# Notebook: a strand-pairing minibinder on a heavy-metal transport domain

The target is a heavy metal transport/detoxification protein from Actinomycetes, possibly one domain of it. Every structure and every outcome below is computed, not measured, so whether any of these designs really binds is unknown.

Target sequence: MTTGYAVTGMTCGHCATSVTNELNRVPGVETVSVDVEGGTVTIGSTTALDDEAVRAAVDEAGYQLTGKI

Starting minibinder, the first working design: PPPYEVEVWVIVLNKPELEDQLEIEAEPEPDVENNKVTVTVTVTYGDESVTVNITLDDVKPGKTKILSRKRTLAGLIVVVGVKVKRPEDDNG

The two are predicted to dock like this:
């Protein structure tokens, strides 16, 4: 299953590596796709994601989750 | 319109010391009429290779897409990033 999130603060591709690292620690995450310019993170998972866990991972990377797409 | 050029990089999340041992081969296939590019990235670690296809839509300079997969080369978590390069002298 695939869930999209809007994330602010990502300005370069290397910055997006941090958010990808944190999201890969969230249980159930299998793939992470980041559209840096669009401010969008798309997560492929085997289970429904805990939105608060996703938000915490984004915050830990230094960015802000602004919504769910 | 000029051909698209792309920058590709690979990072290993769970064993970052192995990043220097990866071989990376990237072959972009532009679709100018649809403003897309599909980059076929082959990542090789030892005798094993994995190929991923990354498609960027609405291509413009600086467009960046990152994809990670947990079930790749020998259990490595590999992050593949693709960025469309900015043209330098195509408007001569």

The site poses a mixed chemical problem. One part is helical and lined with small or polar residues: Gly13, Ala16, Thr17, Thr20, Asn21 and Asn24. Beside it runs an exposed strand, Glu30 to Asp35, which offers backbone hydrogen bonds to any strand laid alongside. Acidic residues (Glu30, Asp35, Glu37) edge the patch. A binder therefore needs modest apolar contacts, a well-paired strand and suitable charge. The starting design meets the target strand with its own strand 5, which includes residues 63 to 70, and reaches the helical part with Trp9, Ile11, Leu13 and Val79.

## Trial 1: valine at 13, valine at 66, aspartate at 70

Three mutations go in together: valine in place of Leu13, valine in place of Ile66 and aspartate in place of Lys70. In the binder, Leu13 rests on target Asn21 and Asn24. Ile66 covers Gly13 and Ala16 while its backbone pairs with Val34. Lys70 lies against Val29 and hydrogen-bonds to the backbone of Asn24 and Val29.

The triple mutation likely makes the binder looser than the working design, which stays as it was. The model gives no trustworthy pose, so no new contacts can be described. One possible reason is that aspartate brings negative charge close to an acidic edge.

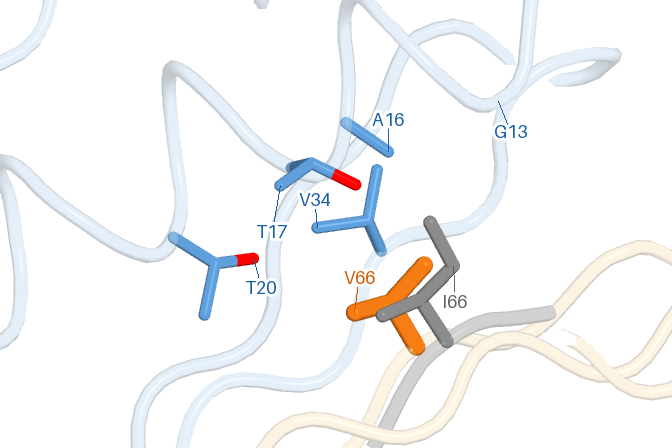
Valine in place of Ile66, with the old side chain gray, the new one orange and target residues Gly13, Ala16, Thr17, Thr20 and Val34 blue. Each close-up shows one of several predicted models, with close polar atoms joined by dashes; some don't hold up in repeat predictions, and the text doesn't count them.

## Trial 2: leucine at 9, histidine at 64, tyrosine at 68

The mutations are leucine in place of Trp9, histidine in place of Thr64 and tyrosine in place of Ser68. Trp9 sits on target Gly13. Thr64 touches Val36 and pairs with it through the backbone. Ser68 pairs with Val32, and its side chain hydrogen-bonds to Asn24 and to the backbone of Val32.

Predicted engagement of the target by this variant persists unchanged, and the mutations are not carried forward. Leu9 only grazes Thr17. His64 touches Val36 and Glu37, with a backbone hydrogen bond to Glu37. Tyr68 keeps the pairing with Val32, covers Thr20 and hydrogen-bonds to Thr17, while the binder's Lys60 loses its salt bridge with Glu37. Gains and losses may roughly cancel.

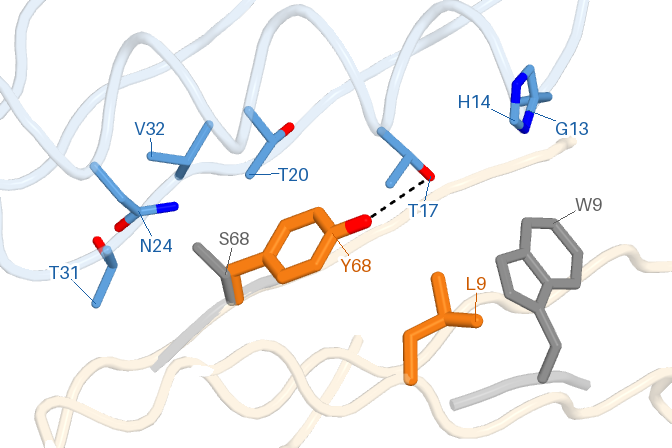
Tyrosine in place of Ser68 and leucine in place of Trp9, near target residues Gly13, His14, Thr17, Thr20, Asn24, Thr31 and Val32.

## Trial 3: leucine at 63, phenylalanine at 70, alanine at 79

Here leucine replaces Lys63, phenylalanine replaces Lys70 and alanine replaces Val79. Lys63 forms a salt bridge with target Asp35, Lys70 makes the Asn24 and Val29 contacts described above, and Val79 rests on Thr20.

With these mutations, the predicted hold of the binder on the target loosens, and the working design stands. No reliable pose emerges. The set removes two positive charges near acidic residues, which may contribute, though the three changes cannot be separated.

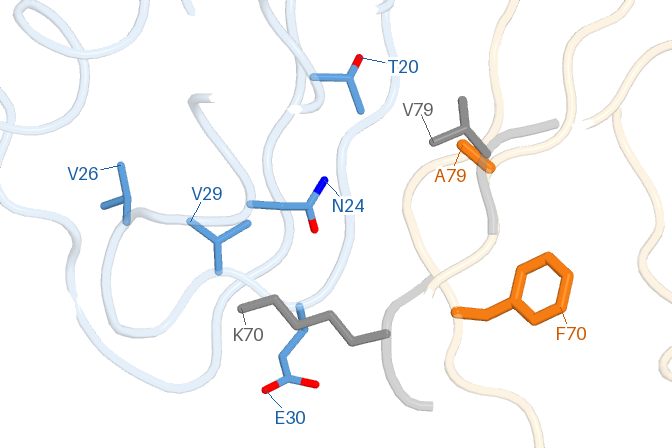
Phenylalanine in place of Lys70 and alanine in place of Val79, laid onto the earlier design's pose, with target residues Thr20, Asn24, Val26, Val29 and Glu30.

## Trial 4: aspartate at 60

A single mutation puts aspartate in place of Lys60, a loop residue of the binder that lies against target Glu37 and forms a salt bridge with it.

The variant's predicted grip on the target is looser than before, so lysine stays. The model does not settle on a pose. Because this mutation is alone, the loss belongs to it: aspartate probably swaps an attraction to Glu37 for a repulsion.

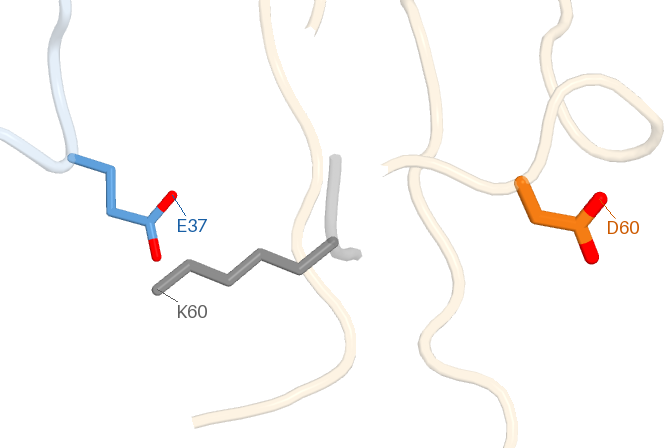
Aspartate in place of Lys60, laid onto the earlier design's pose, facing target residue Glu37.

## Trial 5: tyrosine at 60, tryptophan at 63, isoleucine at 64

Tyrosine replaces Lys60, tryptophan replaces Lys63 and isoleucine replaces Thr64. The two lysines hold salt bridges with target Glu37 and Asp35; Thr64 pairs with Val36.

Substitution set Tyr60, Trp63, Ile64; predicted standing against the working design: underperforms it. Nothing is carried forward, and the new contacts remain unresolved. Large aromatic groups cannot replace the lysines' charge, a plausible but unisolated cause.

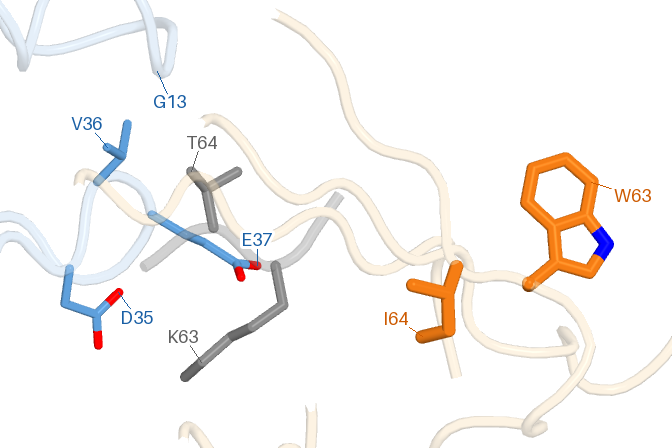
Isoleucine in place of Thr64 and tryptophan in place of Lys63, laid onto the earlier design's pose, with target residues Gly13, Asp35, Val36 and Glu37.

## Trial 6: proline at 66, glutamine at 68, tyrosine at 70

Proline replaces Ile66, glutamine replaces Ser68 and tyrosine replaces Lys70. All three positions lie on the strand that pairs with the target: Ile66 with Val34, Ser68 with Val32, and Lys70 through its side chain to the backbone of Asn24 and Val29.

The variant's affinity probably sinks below that of the working design, which is kept. Again there is no dependable pose. Proline generally suits a paired strand poorly, so it is a likely contributor, but the other two changes may matter as well.

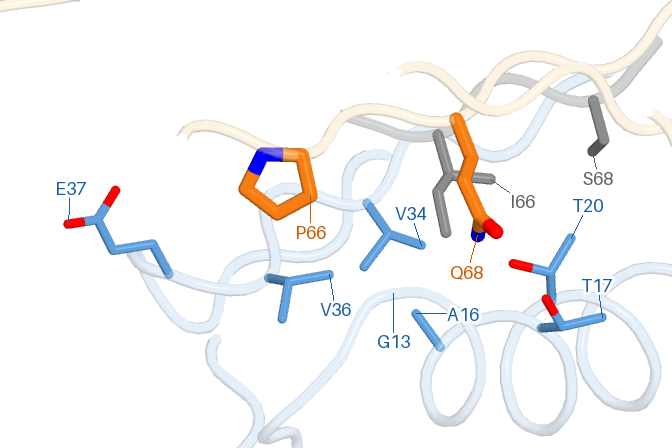
Proline in place of Ile66 and glutamine in place of Ser68, laid onto the earlier design's pose, with target residues Gly13, Ala16, Thr17, Thr20, Val34, Val36 and Glu37.

## Trial 7: phenylalanine at 9, tyrosine at 13, valine at 64

Phenylalanine replaces Trp9, tyrosine replaces Leu13 and valine replaces Thr64. These binder residues touch, in turn, target Gly13; Asn21 and Asn24; and Val36.

This set likely makes the binder looser than the working design, which remains unchanged. The pose is too uncertain to read, and no single mutation can be blamed. Tyrosine's extra bulk at 13 is one possible problem.

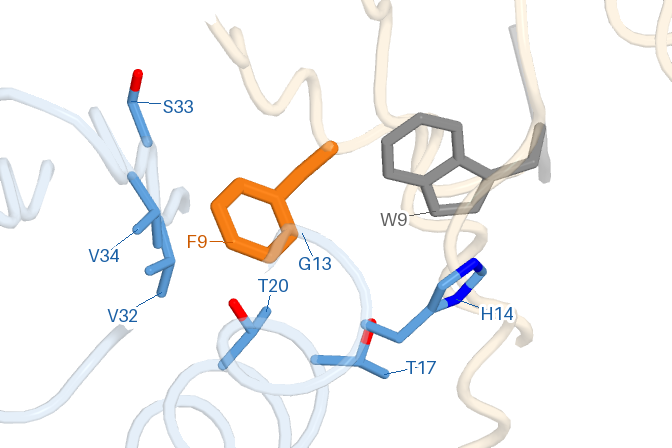
Phenylalanine in place of Trp9, laid onto the earlier design's pose, with target residues Gly13, His14, Thr17, Thr20, Val32, Ser33 and Val34.

## Trial 8: glycine at 68

Glycine replaces Ser68 alone. The serine's side chain hydrogen-bonds to target Asn24 and to the backbone of Val32, and its own backbone pairs with Val32.

Predicted engagement of the target by the glycine variant intensifies greatly, and it becomes the new working design. Gly68 keeps only the backbone pairing. Elsewhere, Trp9 now touches Thr17 and hydrogen-bonds to Asn21, Ile11 reaches Asn21, and Lys60 loses its salt bridge with Glu37. Glycine's small size may let neighbouring residues settle closer, but these contacts do not fully explain so large a gain.

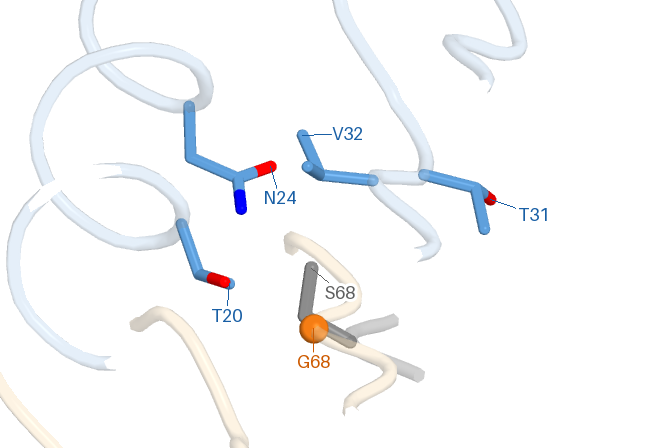
Glycine in place of Ser68, near target residues Thr20, Asn24, Thr31 and Val32.

## Trial 9: tyrosine at 13, lysine at 64, histidine at 68

Tyrosine replaces Leu13, lysine replaces Thr64 and histidine replaces Gly68. In the current working design Leu13 rests on target Arg25, Thr64 pairs with Val36 and hydrogen-bonds to Glu37, and Gly68 pairs with Val32.

With this set, the predicted hold of the binder on the target loosens greatly; the glycine design stands. The model finds no credible pose. Three larger side chains enter at once, so crowding is possible, but its source is not isolated.

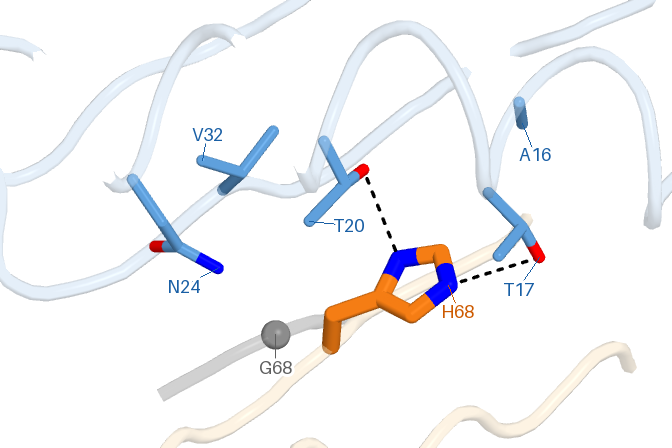
Histidine in place of Gly68, near target residues Ala16, Thr17, Thr20, Asn24 and Val32.

## Trial 10: lysine at 50, valine at 67, serine at 68

Lysine replaces Val50, valine replaces Leu67 and serine replaces Gly68. Val50 has no steady target contact, Leu67 lies against target Thr31, and Gly68 pairs with Val32.

The variant's predicted grip on the target is tighter than before, and all three mutations carry forward. Lys50 still touches nothing steadily, and Val67 only grazes Val32 and Ser33. Ser68 keeps the pairing and regains its hydrogen bonds to Asn24 and the Val32 backbone. Those polar contacts may help, though the trial cannot divide the credit.

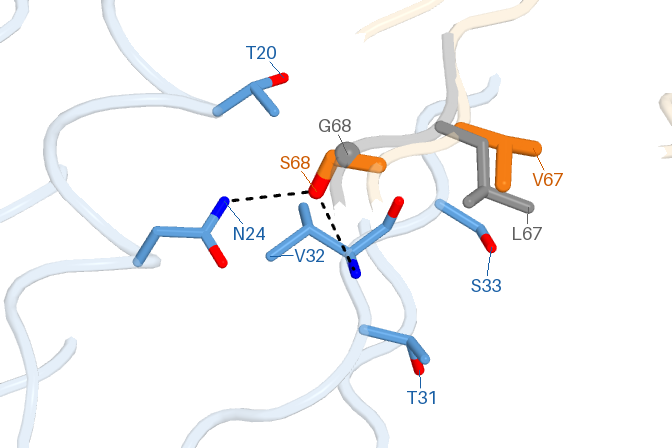
Serine in place of Gly68 and valine in place of Leu67, near target residues Thr20, Asn24, Thr31, Val32 and Ser33.

## Trial 11: arginine at 83

Arginine replaces Lys83, a strand 6 residue of the binder that merely grazes target Cys15.

Substitution set Arg83; predicted standing against the working design: matches it. Lysine is retained. Arg83 does touch more, lying against Gly13 and His14 and hydrogen-bonding to His14 and Thr17. Why these contacts bring no predicted gain is unclear.

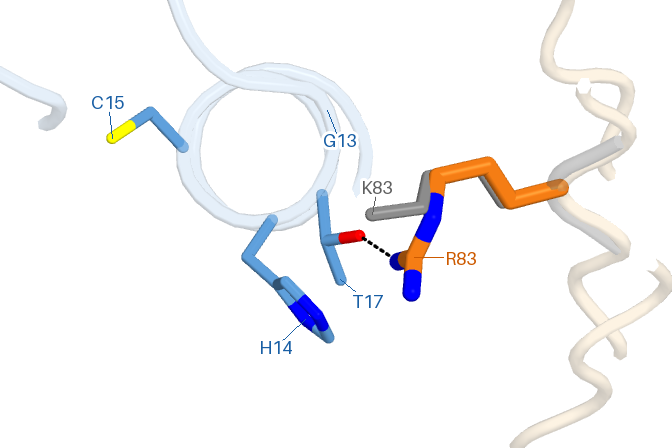
Arginine in place of Lys83, near target residues Gly13, His14, Cys15 and Thr17.

## Trial 12: alanine at 13, serine at 64, phenylalanine at 66

Alanine replaces Leu13, serine replaces Thr64 and phenylalanine replaces Ile66. Leu13 rests on target Arg25; Thr64 pairs with Val36 and hydrogen-bonds to Glu37; Ile66 covers Ala16, Thr20 and Val34 and pairs with Val34.

The variant's affinity probably sinks far below that of the working design, which is kept. Ala13 loses steady contact, and Ser64 keeps its Glu37 bonds but not Val36. Phe66 retains the pairing and touches Gly13, Ala16, Val34 and Val36. Hydrogen bonds from Trp9 to Asn21 and from Ser68 to Asn24 also vanish. The smaller side chains at 13 and 64 may leave contacts unfilled.

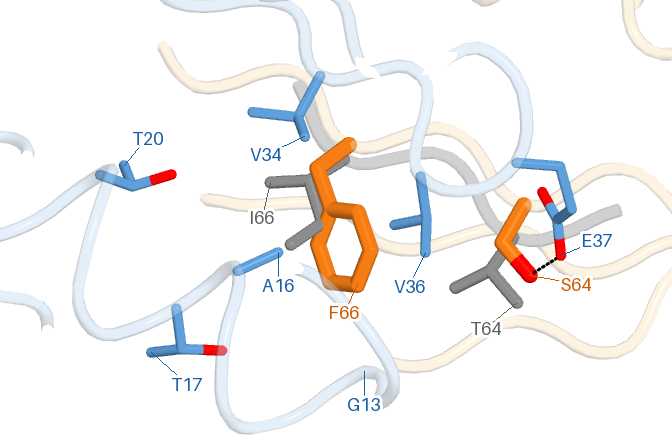
Phenylalanine in place of Ile66 and serine in place of Thr64, near target residues Gly13, Ala16, Thr17, Thr20, Val34, Val36 and Glu37.

## Trial 13: leucine at 66

Leucine replaces Ile66 alone, at the position covering target Ala16, Thr20 and Val34.

This mutation likely makes the binder neither tighter nor looser than the working design, so isoleucine stays. Leu66 keeps Ala16, Val34 and the backbone pairing but gives up Thr20, which Trp9 now touches; Val67 also reaches Ser33. The two side chains are similar in size and equally apolar, which fits the result.

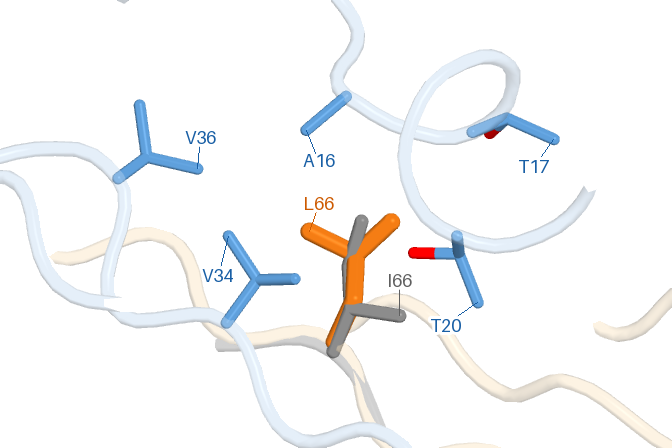
Leucine in place of Ile66, near target residues Ala16, Thr17, Thr20, Val34 and Val36.

## Trial 14: lysine at 69, threonine at 77, arginine at 83

Lysine replaces Arg69, threonine replaces Ile77 and arginine replaces Lys83. Arg69 grazes target Glu30 and Thr31, Ile77 has no steady contact, and Lys83 grazes Cys15.

Predicted engagement of the target by this variant intensifies, and all three mutations join the working design. Lys69 and Thr77 behave much like their predecessors. Arg83 touches Gly13 and His14 and hydrogen-bonds to His14, Val67 reaches Ser33, and Ser68 loses its side-chain bond to the Val32 backbone. Arginine at 83 alone was predicted level, so the gain seems to need at least one of the other changes; the contacts do not show how.

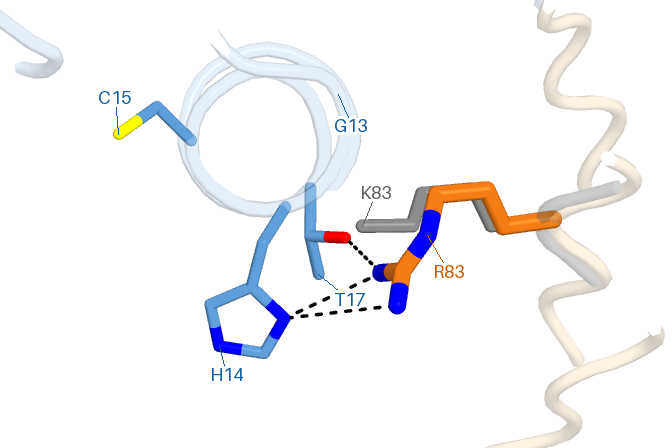
Arginine in place of Lys83, near target residues Gly13, His14, Cys15 and Thr17.

## Trial 15: alanine at 68, lysine at 79, isoleucine at 83

Alanine replaces Ser68, lysine replaces Val79 and isoleucine replaces Arg83. Ser68 hydrogen-bonds to target Asn24 and pairs with Val32, Val79 rests on Asn24, and Arg83 holds Gly13 and His14.

With this set, the predicted hold of the binder on the target loosens, and none of it is kept. Ala68 retains only the pairing, and Ile83 only Gly13. Lys79 hydrogen-bonds to Asn24 and to the backbone of Asn24 and Val29, while Lys70 loses its own contacts there and forms a salt bridge with Glu30. Lys63 regains its salt bridge with Asp35, and Ile66 touches Thr17. The new lysine may simply displace the old one.

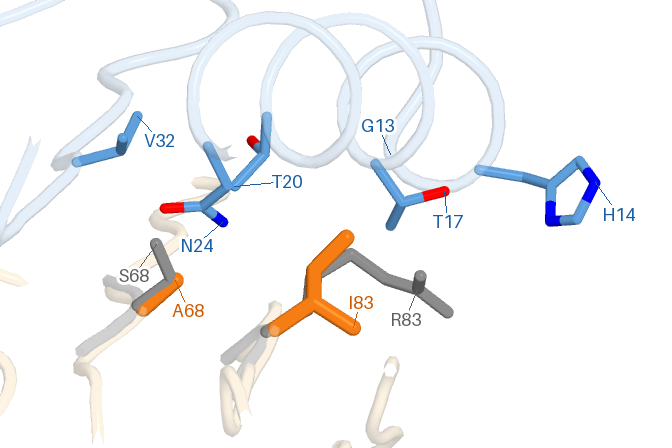
Alanine in place of Ser68 and isoleucine in place of Arg83, near target residues Gly13, His14, Thr17, Thr20, Asn24 and Val32.

## Trial 16: alanine at 68

Alanine replaces Ser68 alone, putting the serine's hydrogen bond to target Asn24 at stake.

The variant's predicted grip on the target is looser than before; serine stays. Ala68 still pairs with Val32, and Lys69 now touches Thr31, but the Asn24 bond is gone. Alanine's apolar side chain cannot replace it. That is only a partial explanation, since glycine lacked the same bond in Trial 8 and was still predicted to improve an earlier design.

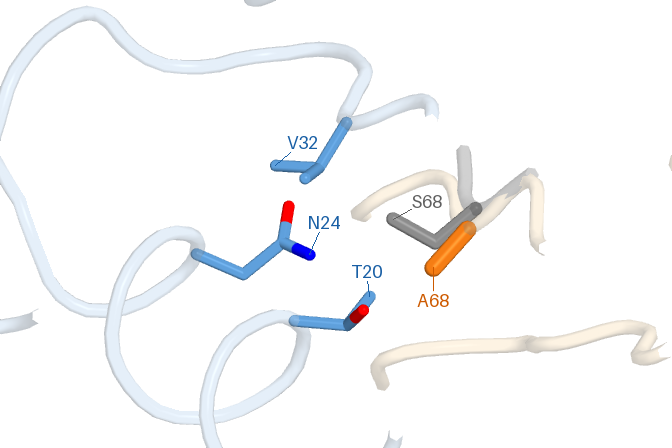
Alanine in place of Ser68, near target residues Thr20, Asn24 and Val32.

## Trial 17: aspartate at 7, arginine at 11, histidine at 83

Aspartate replaces Glu7, arginine replaces Ile11 and histidine replaces Arg83. Glu7 grazes target His14, Ile11 rests on Asn21, and Arg83 touches Gly13 and His14, with a hydrogen bond to His14.

Substitution set Asp7, Arg11, His83; predicted standing against the working design: underperforms it. The mutations are dropped. Asp7 sits more firmly on His14, but Arg11 only grazes Asn21, and His83 keeps its contacts without the hydrogen bond. The binder's Lys65 also loses a salt bridge with Asp35. These losses may outweigh the gain at 7.

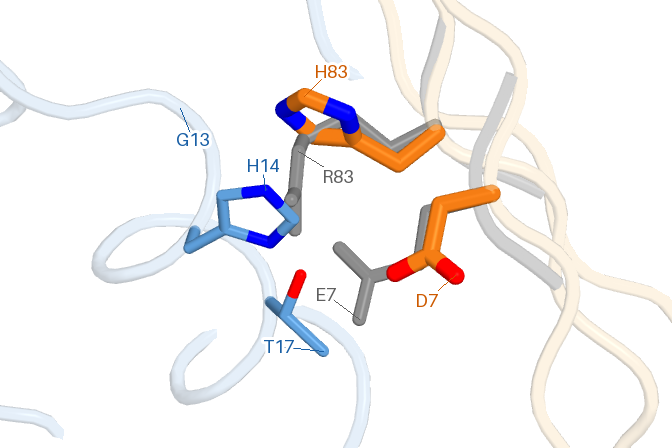
Histidine in place of Arg83 and aspartate in place of Glu7, near target residues Gly13, His14 and Thr17.

## The best design

The overall best is the working design from Trial 14, predicted to bind far better than the start. It differs by Lys50, Val67, Lys69, Thr77 and Arg83; residue 68 is serine again.

Final sequence: PPPYEVEVWVIVLNKPELEDQLEIEAEPEPDVENNKVTVTVTVTYGDESKTVNITLDDVKPGKTKIVSKKRTLAGLTVVVGVRVKRPEDDNG

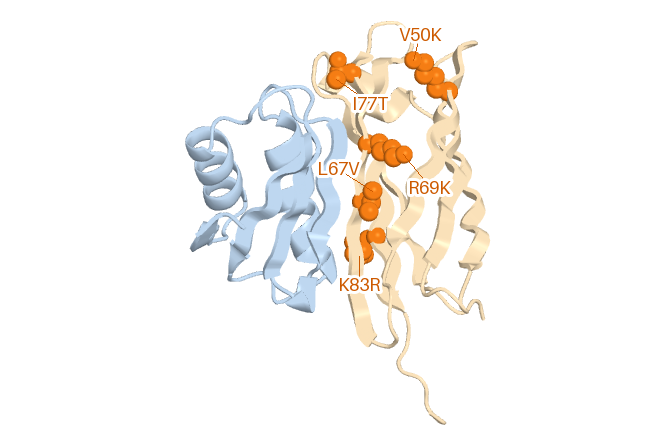
The whole final complex, with the target pale blue, the binder pale orange and the side chains that differ from the start shown as orange spheres.

## What this target wants from a binder

The predictions favor a strand that pairs cleanly with the target's Glu30 to Val36 stretch, carried by binder positions 64, 66, 68 and 70. At 66, a medium apolar side chain suits Ala16 and Val34: isoleucine and leucine are predicted equal, while valine, proline and phenylalanine appear only in losing sets. At 64, threonine is the safest choice; histidine appears in a level set, and the other replacements in losing ones.

Position 68 favors something small. Serine can reach Asn24, and glycine did well in an earlier design, but alanine alone is predicted to weaken the final one. Larger residues there never came with a gain.

Around the acidic edge, positive charge is favored. Lys65 meets Asp35 in the final design, and Lys70 reaches the backbone of Asn24 and Val29; every replacement tried at 70 sits in a losing set. Aspartate at 60 is the clearest thing to avoid, though the final design does not rely on a salt bridge from Lys60.

On the helical side, the final design uses Trp9, Ile11, Leu13 and Val79 as mostly apolar cover, with Arg83 reaching His14. No replacement at these four apolar positions brought a predicted gain, but all were tested in groups, so their separate worth remains open.